The target is an HNH endonuclease.

Target sequence: MAKKFLKDRWIKDAISRRYIIPREDGTILRCTRADPVTGFPLSEDYREIVVQVHKKSGRVYFNMTYRGFTKSLLVNRVIALAFLPNPFNLPQVNHIDGNKENNALRNPDGTMQLEWSSGSDNEKHAHRTGLKSGRGSSNANAKLAPHQVLEIRSSIDPVDVLMRRYGVSRSTLNNILKRKTWTHI

Starting minibinder sequence: SLTEEEIVRILETFLRSMAILNALKKKAEREGDKETAEILKNMMKELKKAMKKFLKAVGFFDDD

The predicted pose of the binder on its target:
Amino acid sequence: MAKKFLKDRWIKDAISRRYIIPREDGTILRCTRADPVTGFPLSEDYREIVVQVHKKSGRVYFNMTYRGFTKSLLVNRVIALAFLPNPFNLPQVNHIDGNKENNALRNPDGTMQLEWSSGSDNEKHAHRTGLKSGRGSSNANAKLAPHQVLEIRSSIDPVDVLMRRYGVSRSTLNNILKRKTWTHI
Amino acid sequence: SLTEEEIVRILETFLRSMAILNALKKKAEREGDKETAEILKNMMKELKKAMKKFLKAVGFFDDD
Repeated sequence: MAKKFLKDRWIKDAISRRYIIPREDGTILRCTRADPVTGFPLSEDYREIVVQVHKKSGRVYFNMTYRGFTKSLLVNRVIALAFLPNPFNLPQVNHIDGNKENNALRNPDGTMQLEWSSGSDNEKHAHRTGLKSGRGSSNANAKLAPHQVLEIRSSIDPVDVLMRRYGVSRSTLNNILKRKTWTHI
Repeated sequence: SLTEEEIVRILETFLRSMAILNALKKKAEREGDKETAEILKNMMKELKKAMKKFLKAVGFFDDD
């Protein structure tokens, strides 16, 4: 059984020792020389890691050899581990605009591009959108990300402010707040 | 089964041991002691095998 916590700790260790330097623009720098046992840099020279696009998934990845081990890593996850708190321990990283090749943390206007997400919610969201369209309805709630639902539930702002901010109806917002929708987070 | 804390502690023990052996190997190399350097190199090779086997057993190399 895979242990994602080991991979995440290994990535965070590489960041903390400055073997790799993730950037908010979605690029990742790698030290050109490092001690193969300790991982500490032996050079001040950094080069941008060359990334690949996975043909089936469209996700951007690269291979990292660090402290004697090699793993394939998703760029979005490395950027999120470097910059995004994950207080709810969510298992996946989502591209808010759906562009899997855009791994910048933020858009030029300052809005977020990457977010921690539930894999189950992502699968259900895509499936629900297809099912609801097939049954003749579109639901704005289906376009909210899990982090927006959590922001809504934790907010002290009035309901009408939240309606305008997220572009959702009062009914949609009340269902989120009363936990009639999004019941698993 | 092993807890996450136990897994981390075992891995840290392996890594610390590797760092000590490597430092001793570098010292032997600087002093021209090729016999000692080769012994330490072989010890590091065996320790890395054990560490790799451990990581495989706890799923580090499994696909996500």

Every statement about binding, like every structure, comes from a computed prediction rather than a measurement.

The first step is F60→W, in the binder's C-terminal loop, where F60 packs against target L6, W10, F69 and K71 and makes a backbone hydrogen bond to K71. Predicted binding is far weaker, and the model cannot place the variant reliably. This sequence may be unable to accommodate the larger indole ring. The parent sequence, meaning the best design so far, stays the same.

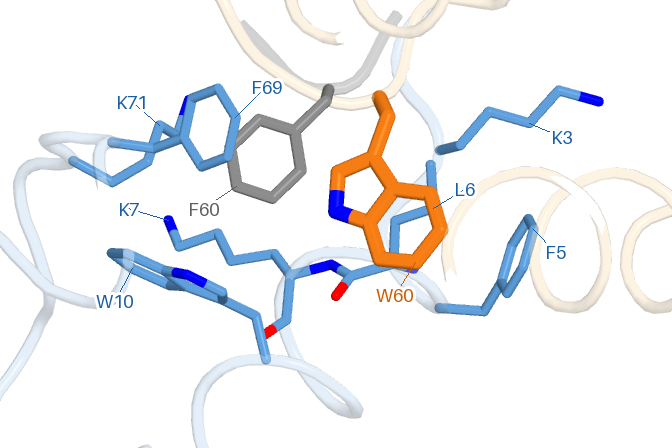
F60→W laid onto the earlier pose near target L6, W10, F69 and K71, with the old side chain gray, the new one orange and target residues blue. Only one of the repeated predictions is pictured each time, with dashes for its possible hydrogen bonds; the discussion ignores those that don't recur across predictions.

The swap F60→Y alters the same ring between target L6, W10, F69 and K71. By the model, the variant is much less likely to bind. No dependable pose emerges, so one can only infer that the added hydroxyl is poorly suited to these largely nonpolar surroundings.

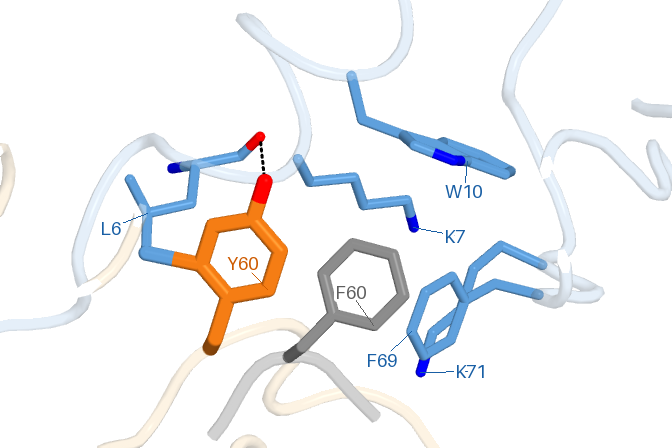
F60→Y among target L6, K7, W10, F69 and K71.

In the binder's first helix, L11→K replaces a leucine that only grazes target L6. The swap is predicted to destabilize the complex severely, and the binder's placement becomes uncertain. A likely cause is the cost of burying a charge beside hydrophobic target residues.

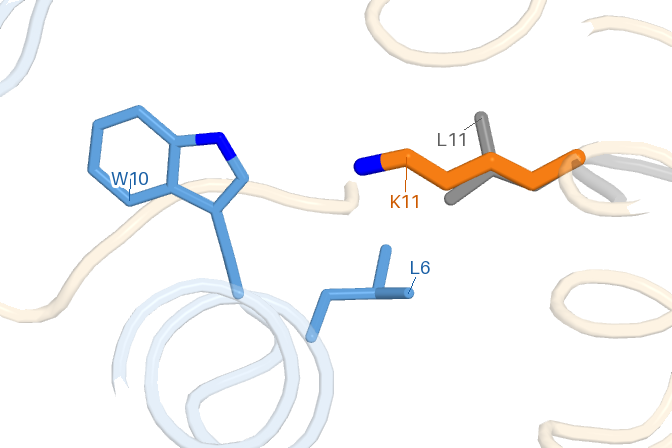
L11→K laid onto the earlier pose, beside target L6 and W10.

Back in the binder's loop, F61→H changes a ring that rests on target F69. Predicted binding is much weaker, with no trustworthy structure to inspect. Histidine is smaller and more polar than phenylalanine, and probably makes a poorer partner for the target's aromatic ring.

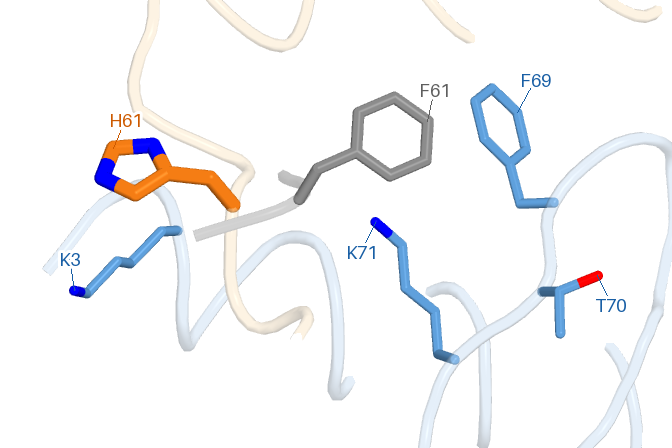
F61→H with target K3, F69, T70 and K71.

The next step, L15→F, concerns a first-helix leucine that lies against target R67. It is predicted to boost binding and joins the parent sequence. The phenylalanine keeps that contact and also reaches target W10, while binder L11 settles against target L6 and binder F14 against target F69. The broader ring plausibly bridges the tryptophan and arginine, seating the helix more snugly.

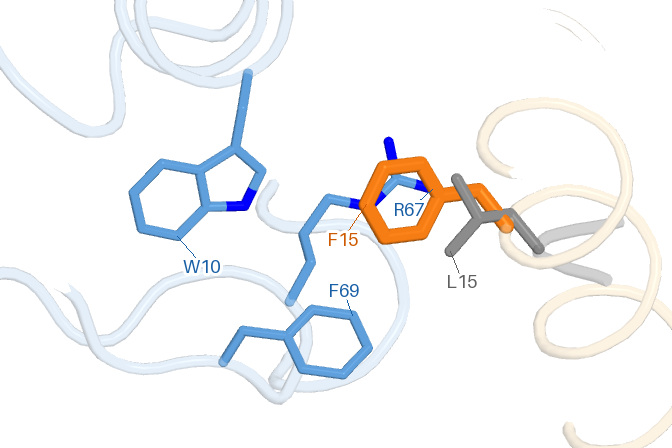
L15→F with target W10, R67 and F69.

One helical turn along, A19→D replaces an alanine in marginal contact with target V37. Predicted binding is stronger, and the swap is carried forward with F15. D19 forms salt bridges with target R17 and R67 and touches target T38. Binder E12, F15 and N22 gain contacts with target R9, D13 and D35, respectively, while a few others lapse, including a backbone hydrogen bond from binder F61 to target K71. Pairing one carboxylate with two arginines probably outweighs those losses.

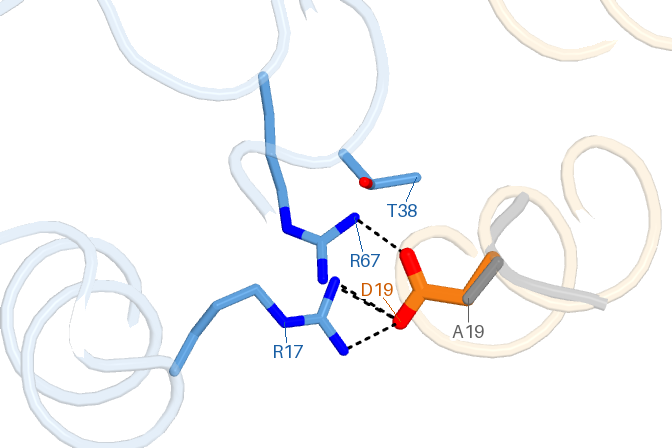
A19→D near target R17, T38 and R67, with the old binder laid onto the new pose.

The swap G59→E puts a side chain on a binder loop residue that just brushes target K3. This variant is less likely to bind, by the model. The glutamate lies against K3 without forming a salt bridge, and binder F15 gains a backbone hydrogen bond to target R67. These gains do not explain the decline; glycine may permit a backbone turn that glutamate strains.

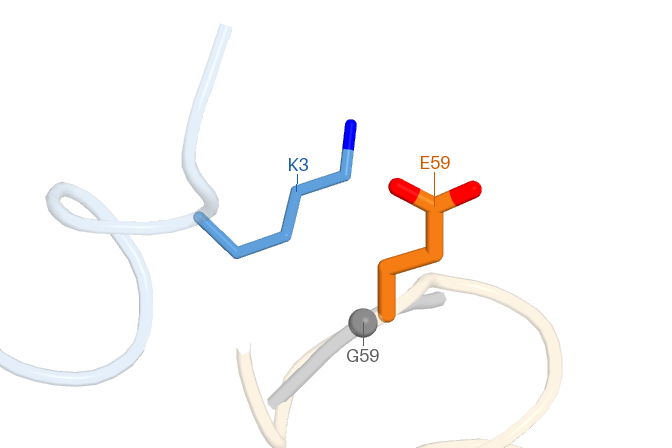
G59→E beside target K3.

Near the start of the first helix, E4→F exchanges a glutamate that leans on target F5. The change is predicted to diminish binding. The new ring contacts target A2, F5 and L6, but binder I7 and V8 lose target F5, and binder E12 no longer packs against target R9. Despite some gains farther away, the bulky ring seems to win its contacts at its neighbours' expense.

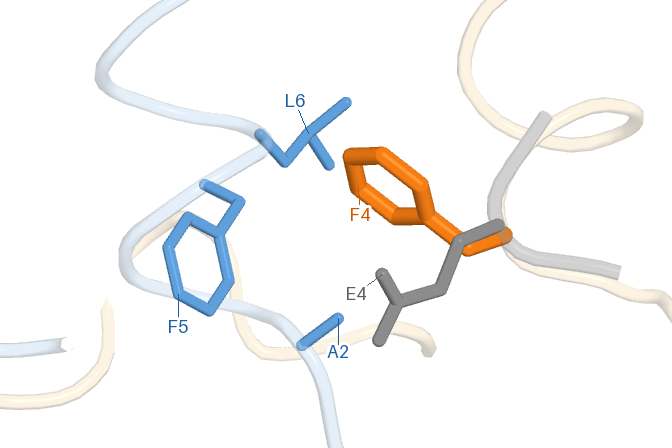
E4→F with target A2, F5 and L6.

In the binder's second helix, M44→A shortens a methionine that reaches target V37. Predicted binding is weaker. Alanine makes no lasting contact with the target, and although binder K48 regains target G68, this apparently does not replace the hydrophobic cover on the valine.

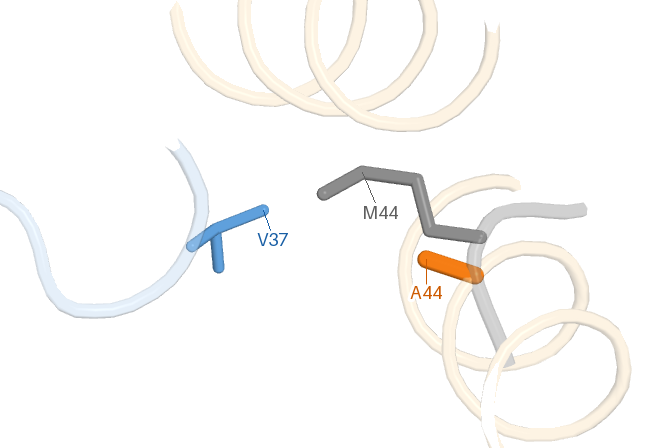
M44→A beside target V37.

Farther along that helix, L55→M changes a leucine packed against target F69. Predicted binding is essentially unchanged, and the parent sequence keeps its leucine. Methionine holds the same contact, though binder F15 loses its packing with target W10. Either of these similarly sized nonpolar side chains seems adequate here.

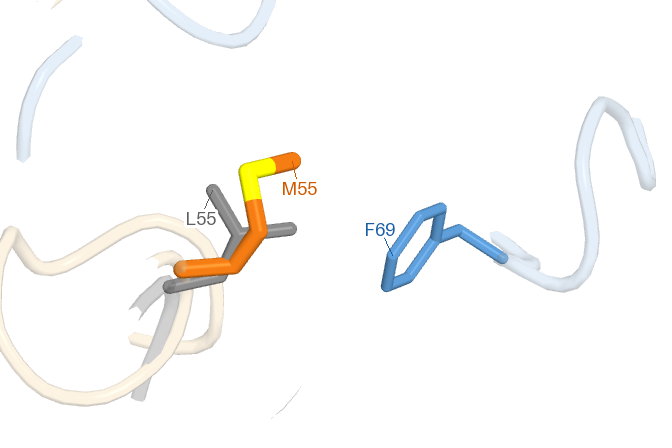
L55→M beside target F69.

The next step applies F60→W to the parent sequence that now carries F15 and D19. Here F60 touches target L6, W10, F69 and K71, with its backbone hydrogen bond to K71. The swap is predicted to stabilize the complex and is kept. Tryptophan preserves all these interactions and adds target K7. Since the same swap fares so badly in the starting design, its effect depends on the rest of the binder. Perhaps F15 and D19 anchor the first helix well enough for the larger ring to settle in.

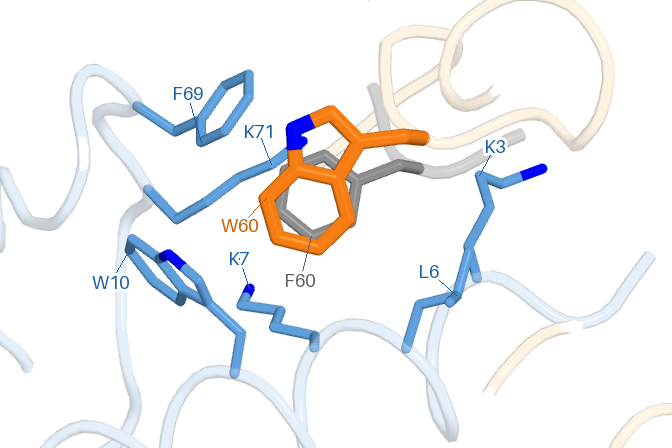
F60→W among target L6, K7, W10, F69 and K71.

With D19→W, the residue exchanged is the first-helix aspartate that pairs with target R17 and R67 and touches T38. By the model, the variant is far less likely to bind, and it has no reliable docked arrangement. Tryptophan cannot supply the salt bridges, and its bulk may also crowd the two arginines.

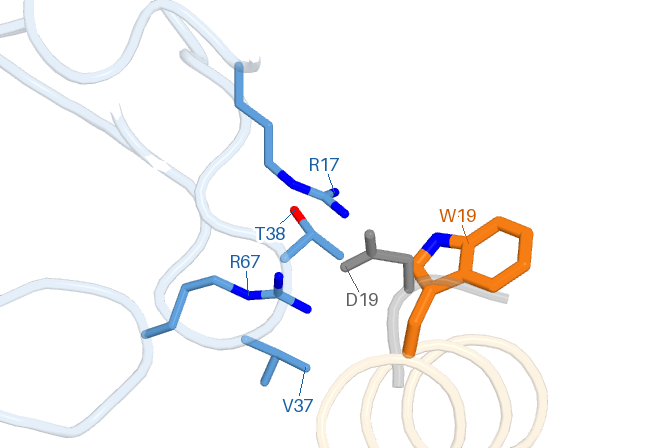
D19→W with target R17, V37, T38 and R67.

At the binder's C-terminus, D64→L replaces an aspartate that only skims target K7, K71 and S72. The swap is predicted to diminish binding sharply. Leucine retains a faint contact with K7, and the first helix rearranges its contacts: binder F14 and F15 gain target F69, while binder I7, E12 and F15 lose packing with target F5, R9 and D13, respectively. The acidic side chain may matter through attraction to the nearby lysines, which needs no close packing.

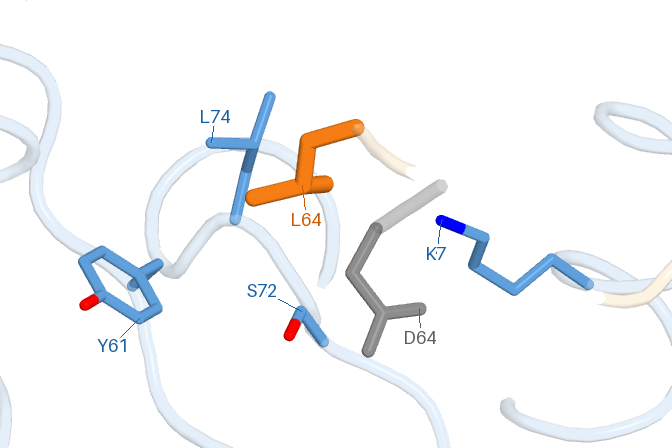
D64→L near target K7, Y61, S72 and L74, with the old binder laid onto the new pose.

The swap D64→I places a branched side chain at the same position, loosely neighbouring target K7, K71 and S72. Predicted binding is far weaker. Isoleucine finds no stable partner on the target. Binder F14 and F15 again gain target F69, but binder E4 and I7 come away from target F5, and binder E12 from target R9. The resemblance to leucine suggests that the lost charge is a shared cause.

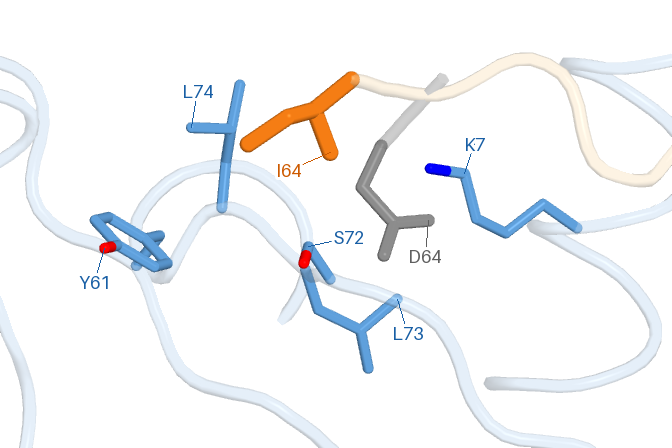
D64→I near target K7, Y61, S72, L73 and L74, with the old binder laid onto the new pose.

The step F15→L restores the starting residue where the binder's phenylalanine contacts target W10, D13 and R67. It is predicted to destabilize the complex greatly. Of the three, leucine holds only R67, through packing and a backbone hydrogen bond. Binder I7, D19 and D62 also lose target F5, T38 and K3, respectively. The ring's reach therefore appears to support the interface well beyond its own site.

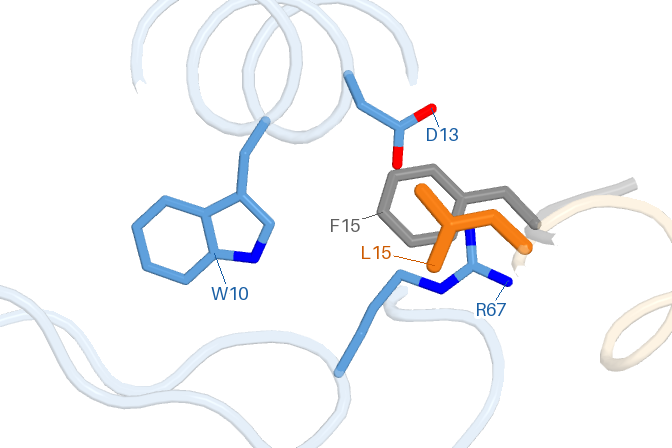
F15→L with target W10, D13 and R67.

In D64→Y, an aromatic residue takes the place of the terminal aspartate that lightly contacts target K7, K71 and S72. The model makes this variant less likely to bind, though the drop is smaller than with leucine or isoleucine. Tyrosine merely brushes target T70. Its hydroxyl may suit this position better than a pure hydrocarbon does, but it does not replace the negative charge.

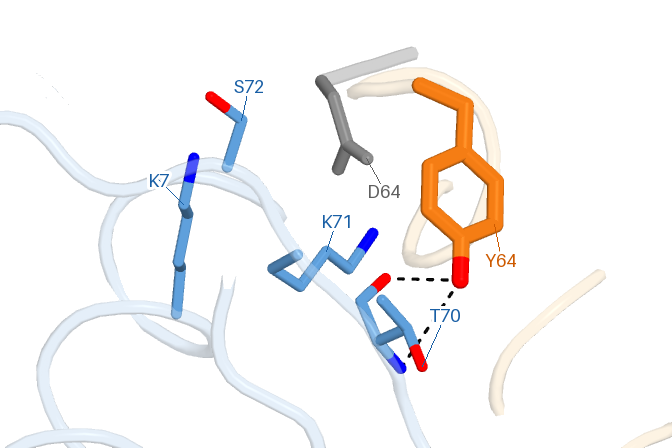
D64→Y with target K7, T70, K71 and S72.

The swap E4→D removes one methylene from the first-helix glutamate resting on target F5. Predicted binding is weaker. Aspartate touches target A2 and F5, but binder I7 loses target F5 and binder D62 loses target K3. With the charge unchanged, the cause may be aspartate's shorter reach or its lower tendency to form a helix.

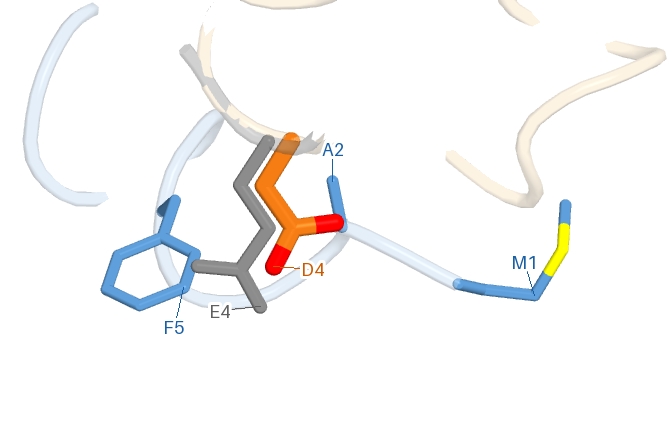
E4→D with target M1, A2 and F5.

The best design overall combines L15→F, A19→D and F60→W. Its predicted binding is far stronger than that of the starting design, and its interface is modelled with confidence.

Final sequence: SLTEEEIVRILETFFRSMDILNALKKKAEREGDKETAEILKNMMKELKKAMKKFLKAVGWFDDD

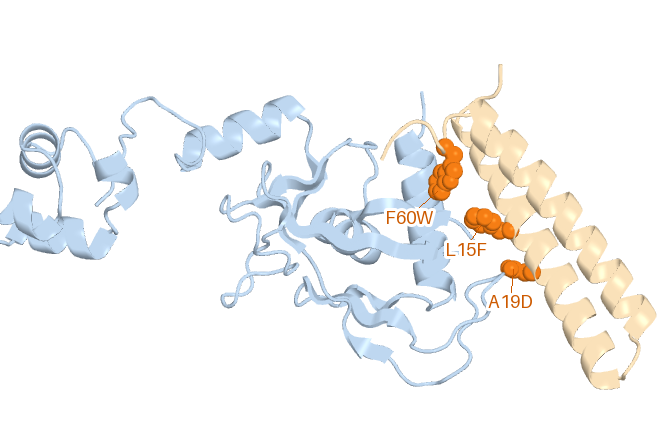
The whole final complex, with the target pale blue, the binder pale orange and the side chains from L15→F, A19→D and F60→W as orange spheres.

The predictions favor a binder that covers the target's hydrophobic patch of L6, W10 and F69 with aromatic residues: phenylalanine at binder positions 15 and 61, and tryptophan at 60 in a sequence that already has F15 and D19. Nonpolar side chains support them, with leucine at 11 against target L6, leucine or methionine at 55 against target F69, and methionine at 44 reaching target V37. The target's basic residues call for acidic partners, notably aspartate at binder position 19 between target R17 and R67, and aspartate at 64 near target K7 and K71. Binder E4 and G59 are preferred over the alternatives tried.

By the same predictions, the binder should avoid lysine at 11, tyrosine at 60 and histidine at 61, although these are assessed only in the starting sequence. It should also avoid smaller side chains at 15 and 44, and hydrophobic or aromatic replacements for the aspartates at 19 and 64.